# A nanobody against a helical face of antibiotic biosynthesis monooxygenase

A lone phenylalanine supplied the only aromatic ring at this site, beside a helix whose small alanines lay among long polar and charged side chains. The target was an antibiotic biosynthesis monooxygenase from the Bacteroidota/Chlorobiota group, and the binder was a 119-residue nanobody.

Target sequence: MKQIFIDKFLIPANTGTEFTDRLNYNRNFIKKLEGFIEDSIYQRTDETGNTVLITIAIWQNAEVLARAKAAVQAEYQRIGFNPAELLTKLNITMERDIYNDLAA

Starting nanobody: EVQLVESGGGVVQPGGSLRLSCAASGFTIRDYLLYWYRQAAGIERELIASIDTDGSTQYVDSVKGRFTISRDNSENTMYLQMNSLRAEDTGLYYCAAIRPYRGKLDFYWGQGTLVTVSS

Modelled complex:
Amino acid sequence: MKQIFIDKFLIPANTGTEFTDRLNYNRNFIKKLEGFIEDSIYQRTDETGNTVLITIAIWQNAEVLARAKAAVQAEYQRIGFNPAELLTKLNITMERDIYNDLAA
Amino acid sequence: EVQLVESGGGVVQPGGSLRLSCAASGFTIRDYLLYWYRQAAGIERELIASIDTDGSTQYVDSVKGRFTISRDNSENTMYLQMNSLRAEDTGLYYCAAIRPYRGKLDFYWGQGTLVTVSS
């Protein structure tokens, strides 16, 4: 059953590009992994000037998603990147949810 | 065909030791980064230890000082020595091998070996 992996970020105004550079690194990395189907990225600006950003990645099934998460962990360790530290440093909040595809 | 096969899991008392093996067939591990992951029931798979091609190692804080990852390229096998085991170490242990290759990624997984730490 397809897995719809959705992250929602609240990014303060004037945060700069460091987060989005790391996000794009991750998006390019996951495209090479087995079971990746597609990804999308969307954004809006809220009333206070913050960016609300949504990433969606679609995976063939739960096992390939689990392997993909593990592969991302290994890559982040290899390059010395700690995503939780970056989110805290930049005061970015994240909500993560996984959905099943009801339409097919 | 390419395989990674874990072995050495079992039931052990708190404070005990186990040695896990990850034997590769169908490829040689010499040029691969090697990893151990742990998955407890109801929790996502967690990277716990890694060893690079030059033998340098990294560990997560929860296992540092208790677990030792090693590789033997001549036996085509990676190991995880687990000492001072705790109940929270219970879980399914997976090995993985990754070779970052320009434009391609060789990425192989084992099927897991179960470790149970209980009195």
């Amino acid at each position: 059953m397809k897995q719809i992996f959705i992250d929602k970020f609240l990014i303060p105004a004037n945060t700069g590009t460091e987060f989005t550079d790391r996000l794009n690194y991750n998006r390019n990395f996951i495209k090479k992994l087995e079971g990746f189907i597609e990804d999308s990225i969307y954004q809006r600006t809220d009333e206070t000037g913050n960016t609300v950003l949504i990433t969606i990645a679609i995976w063939q099934n739960a096992e390939v998603l689990a392997r993909a998460k593990a592969a991302v962990q290994a890559e982040y360790q290899r390059i010395g990147f700690n995503p939780a530290e970056l989110l805290t440093k930049l005061n970015i909040t994240m909500e993560r949810d996984i959905y099943n595809d009801l339409a097919a | 065909e390419v395989q990674l096969v874990e072995s050495g899991g079992g039931v052990v008392q708190p404070g005990g030791s186990l040695r896990l093996s990850c034997a590769a067939s169908g490829f040689t591990i010499r040029d691969y980064l090697l990893y151990w992951y742990r998955q407890a029931a109801g929790i996502e798979r967690e990277l716990i230890a890694s060893i690079d091609t030059d033998g340098s190692t990294q560990y997560v804080d929860s296992v540092k000082g208790r677990f030792t990852i090693s590789r033997d390229n001549s036996e085509n096998t990676m190991y995880l020595q687990m000492n001072s085991l705790r109940a929270e170490d219970t879980g399914l242990y997976y090995c993985a091998a990754i070779r970052p290759y320009r434009g391609k990624l060789d990425f192989y997984w084992g099927q897991g070996t179960l470790v149970t730490v209980s009195s």

Every structure and outcome here was computed, and none was measured in an assay. Numbering is sequential along each chain and follows no antibody scheme.

In the starting model, the nanobody's framework made much of the contact. Its Y37 and W109 covered target A70, its E44 and R45 formed salt bridges with target K69 and E63, and its L47, S50 and Q58 gathered around target Q77. From the loops, Y35 rested on target A74, L105 on target F29 and F107 on target A71.

## Round 1: P100Q

P100Q, in CDR3, was predicted to stabilize the complex. The proline had only grazed target R78, whereas the glutamine hydrogen-bonded to target K32. A flexible amide probably suited these charged surroundings better than a rigid, nonpolar ring. The mutation was carried forward.

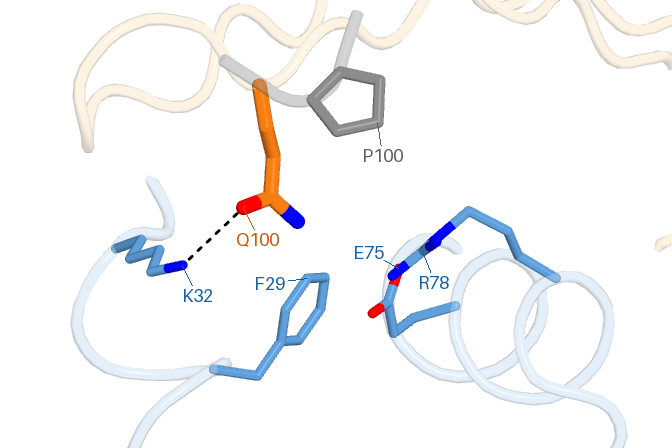
P100Q near target F29, K32, E75 and R78, with the old side chain gray, the new one orange and the target's residues blue. In every panel, a dashed line is a polar contact in that particular model; the discussion ignores those that don't recur across predictions.

## Round 2: F107Y

Compared with the best design so far, F107Y produced tighter predicted binding. This CDR3 phenylalanine had lain against target R67 and A71. The tyrosine instead met target L33 and hydrogen-bonded to the backbone of target E34, so its hydroxyl may have offered the ring a new anchorage. It was kept alongside Q100.

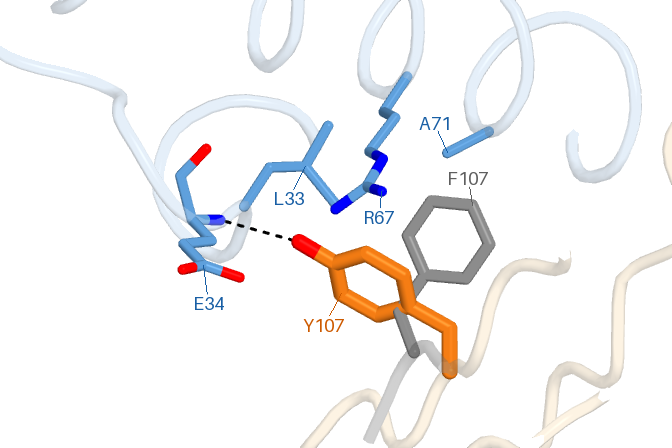
F107Y with target L33, E34, R67 and A71.

## Round 3: Y35A

With Y35A, the expected affinity fell sharply. The CDR1 tyrosine had covered target A74, and the alanine variant could not be placed on the target with confidence. A methyl group presumably could not fill the space over so small a partner. Y35 stayed.

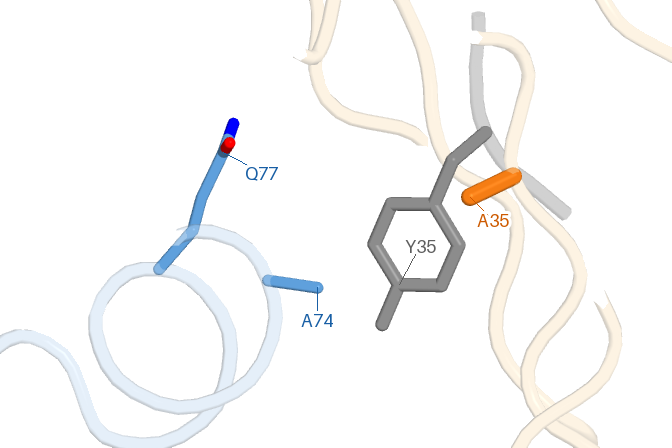
Y35A with target A74 and Q77.

## Round 4: Q58H

After Q58H, the modelled complex stayed about as stable as before. The CDR2 glutamine had leaned on target Q77, and histidine kept that contact while adding a hydrogen bond to it. Such a bond may merely replace one to water. The mutation was not adopted.

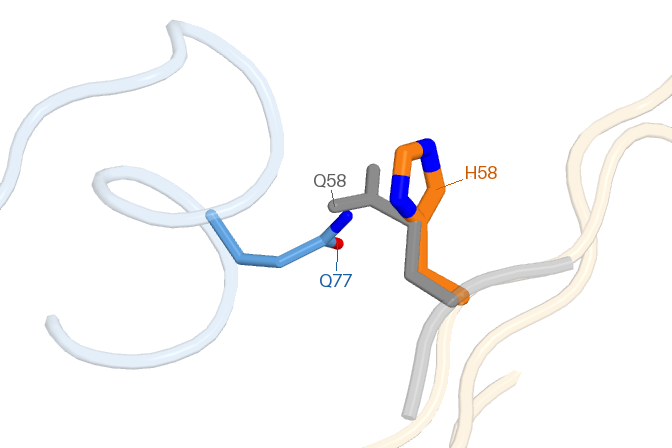
Q58H beside target Q77.

## Round 5: Q58F

In the Q58F mutant, predicted binding was essentially preserved. Phenylalanine lay against target Q77 as glutamine had, suggesting that this contact neither needed a polar group nor gained from a ring. Q58 was retained.

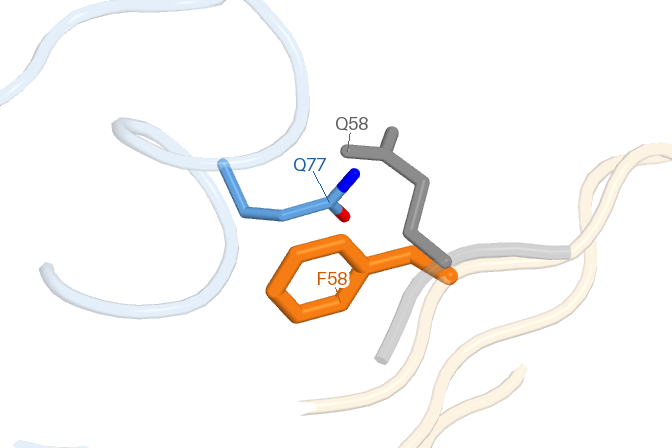
Q58F beside target Q77.

## Round 6: Y35W

Once Y35W was made, the computed interaction was badly undermined. Where tyrosine had sat on target A74, tryptophan gave no reliable binding mode, and it was dropped. Aromatic character alone was apparently insufficient, and the larger indole may not have fitted.

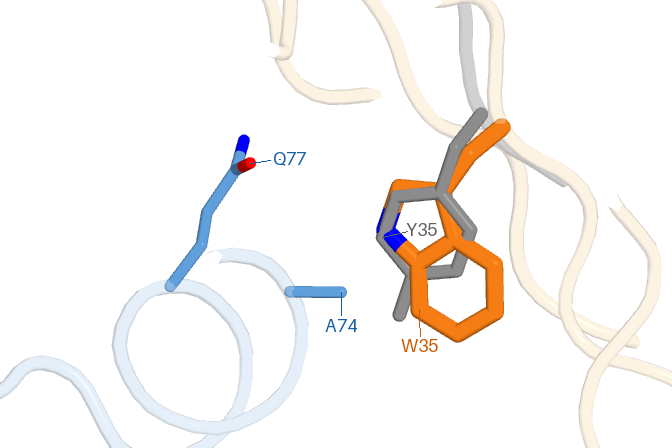
Y35W with target A74 and Q77.

## Round 7: Y35F

Y35F greatly destabilized the predicted complex. Phenylalanine retained the ring that had covered target A74, yet no dependable arrangement emerged. This pointed to a role for the hydroxyl, although Y35 showed no hydrogen bond to the target that would explain it. The tyrosine was kept.

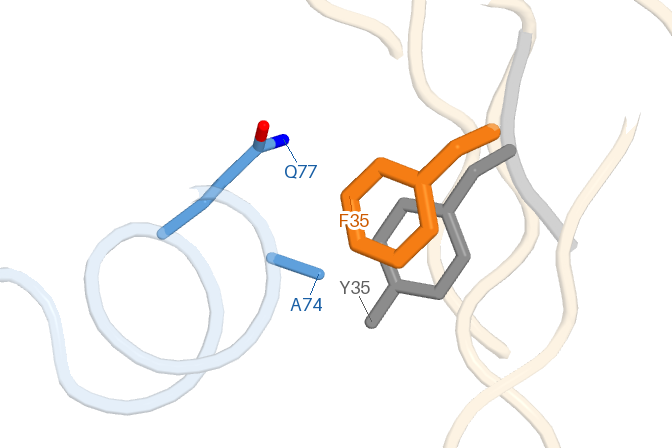
Y35F with target A74 and Q77.

## Round 8: Y35I

Y35I produced far looser modelled binding than the best design so far. With the ring over target A74 gone, the nanobody's placement became uncertain. A branched aliphatic group seemed a poor substitute for a flat phenol, and it was set aside.

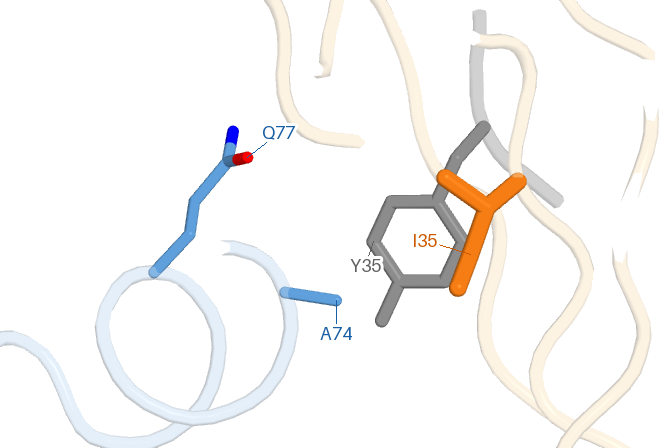
Y35I with target A74 and Q77.

## Round 9: S50R

When the binder carried S50R, its predicted affinity fell. Arginine preserved the hydrogen bond that this CDR2 serine had made to target Q77, but the binder's Q58 lost its contact with the same residue. The long side chain may have crowded its neighbour. Serine was retained.

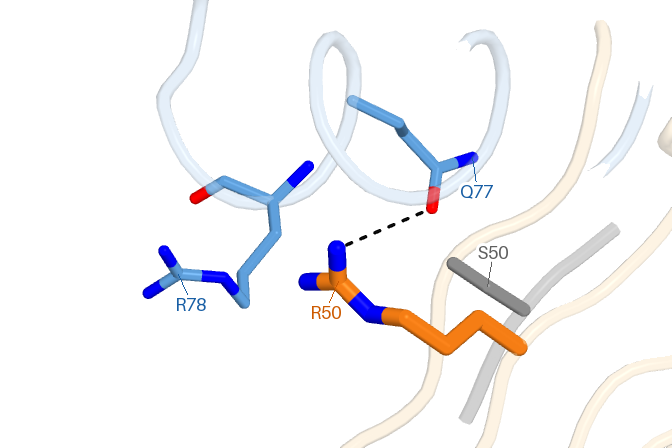
S50R with target Q77 and R78.

## Round 10: Y35L

Owing to Y35L, the modelled complex weakened severely. Leucine yielded no trustworthy docking in place of the tyrosine's contact with target A74, and it was rejected. Together with the earlier substitutions, this suggested that the position needed tyrosine's particular shape and polar tip.

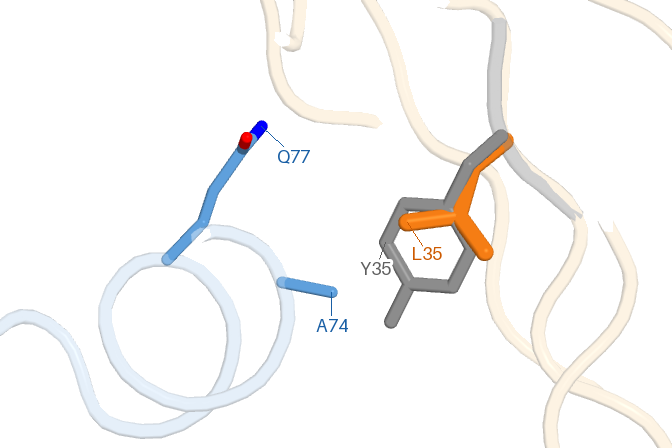
Y35L with target A74 and Q77.

## Round 11: Y107A

In the Y107A mutant, predicted binding was greatly diminished. Alanine removed the groups that had touched target L33 and bonded to the backbone of target E34, and the binding mode was no longer well defined. Either those contacts or the side chain's support of CDR3 could have mattered. Y107 remained in the best design so far.

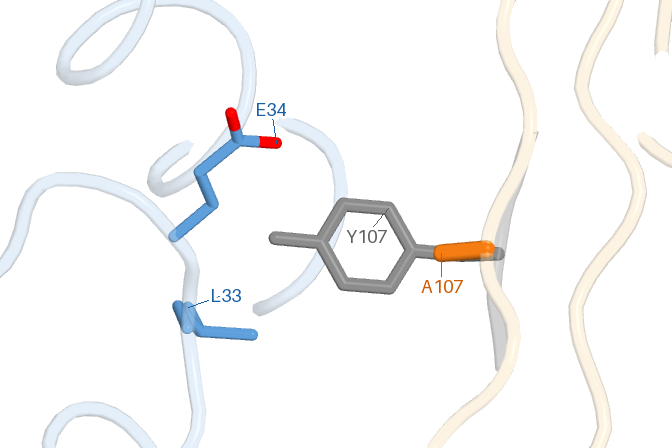
Y107A laid onto the earlier design's pose, with target L33 and E34.

## Round 12: Q58V

Once Q58V was introduced, the predicted interaction was strongly undermined. Valine still touched target Q77, so the contacts did not explain the loss. Unlike glutamine, histidine and phenylalanine, it is short and branches at the beta carbon, which may have fitted poorly here. It was discarded.

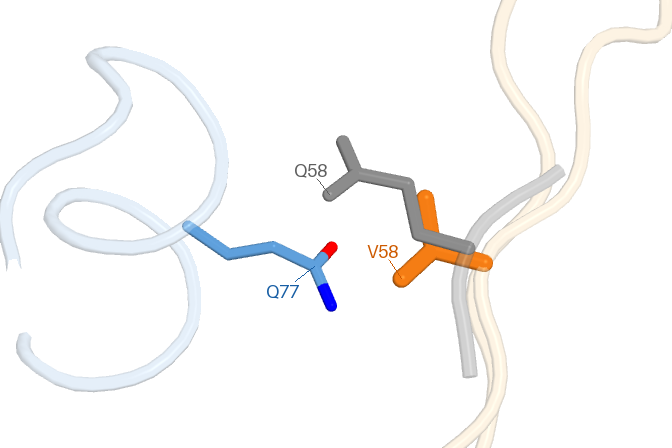
Q58V beside target Q77.

## Round 13: L105F

L105F was predicted to destabilize the complex. The CDR3 leucine had spanned target F29 and L33, whereas phenylalanine met only F29. The rigid ring probably followed this small hydrophobic patch less closely, and leucine stayed.

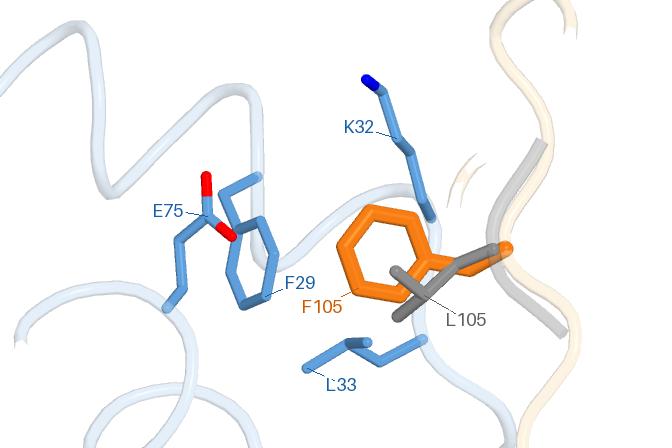
L105F with target F29, K32, L33 and E75.

## Round 14: L105P

Against the best design so far, L105P produced much looser computed binding. Leucine's contacts with target F29 and L33 gave way to a model with no convincing orientation. Proline likely both shortened the hydrophobic reach and constrained the CDR3 backbone. It was not kept.

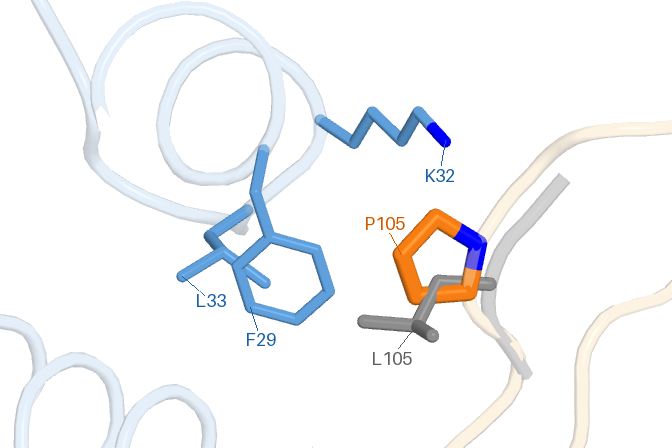
L105P laid onto the earlier design's pose, with target F29, K32 and L33.

## Round 15: Q58E

With Q58E, the expected affinity held roughly steady. Glutamate has nearly the shape of glutamine and rested on target Q77 as well, so its charge appeared to matter little against this neutral partner. Q58 was left in place.

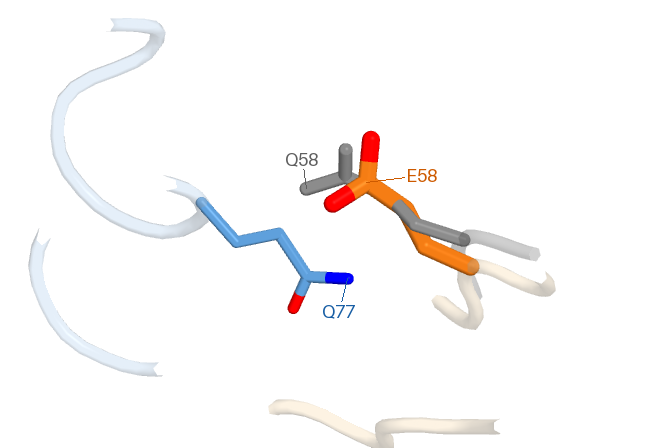
Q58E beside target Q77.

## Round 16: Y107V

Owing to Y107V, the predicted complex strengthened. Valine only brushed target L33 and gave up tyrosine's hydrogen bond to the backbone of target E34, so direct contacts did not account for the gain. Since alanine had fared so poorly, the position may have needed some hydrophobic bulk to shape CDR3, which valine supplied more compactly than either ring. V107 was carried forward with Q100.

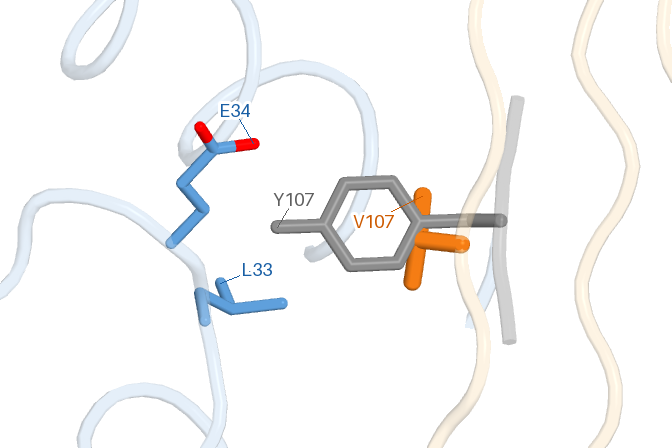
Y107V with target L33 and E34.

## Round 17: Q100P

In the Q100P mutant, which restored the starting proline, modelled binding was sharply diminished. In the V107 design, Q100 had hydrogen-bonded to target E75, and with proline the nanobody could not be positioned reliably. As in round 1, a flexible polar residue seemed to suit the site better, even though its partner had changed. Q100 was retained.

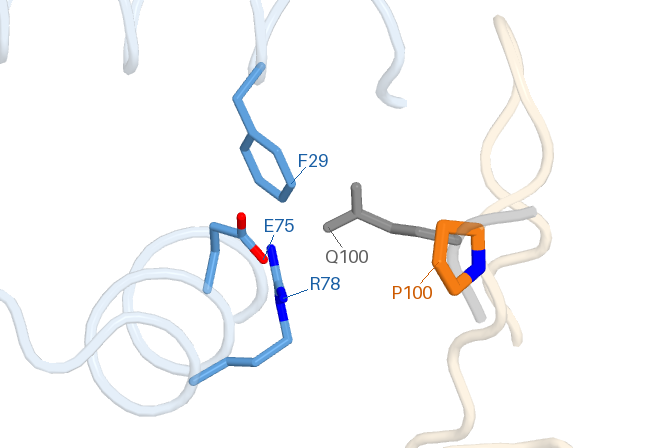
Q100P laid onto the earlier design's pose, with target F29, E75 and R78.

## The resulting design

The best design overall came from round 16. It carried P100Q/F107V relative to the start and ranked far above it in predicted binding, with a moderately confident interface.

Final nanobody: EVQLVESGGGVVQPGGSLRLSCAASGFTIRDYLLYWYRQAAGIERELIASIDTDGSTQYVDSVKGRFTISRDNSENTMYLQMNSLRAEDTGLYYCAAIRQYRGKLDVYWGQGTLVTVSS

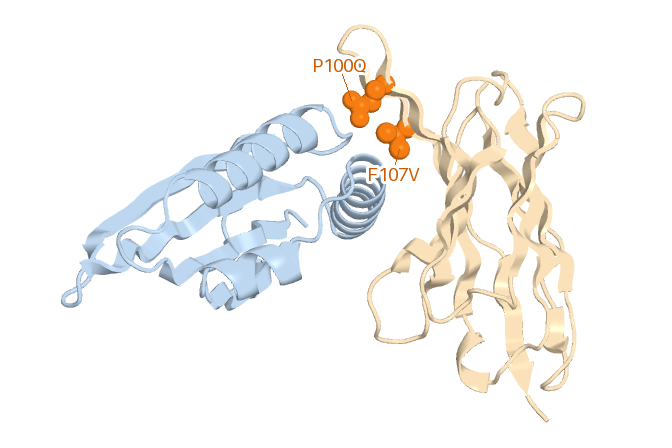
The whole final complex, with the target pale blue, the binder pale orange and the side chains changed by P100Q/F107V as orange spheres.

## What this target wants from a binder

The predictions favored a framework lying along the target's alanine-rich helix. Binder Y37 and W109 covered target A70, binder E44 and R45 paired with target K69 and E63, and binder L47 lay against target Q73 and Q77. These positions were never varied, so their importance was inferred from contacts alone.

In the loops, the models favored tyrosine at binder position 35, over target A74, and leucine at 105, against target F29, K32 and L33. They preferred glutamine at binder position 100, within reach of target K32 or E75, and compact, hydrophobic valine at 107, despite its scant contact. Beside target Q77, a small serine suited binder position 50, while 58 accepted glutamine, histidine, phenylalanine or glutamate about equally.

The predictions argued against replacing binder Y35, even with phenylalanine, and against proline at 100 or 105, alanine at 107 and valine at 58. Added bulk, as arginine at 50 or phenylalanine at 105, carried a smaller but clear predicted cost.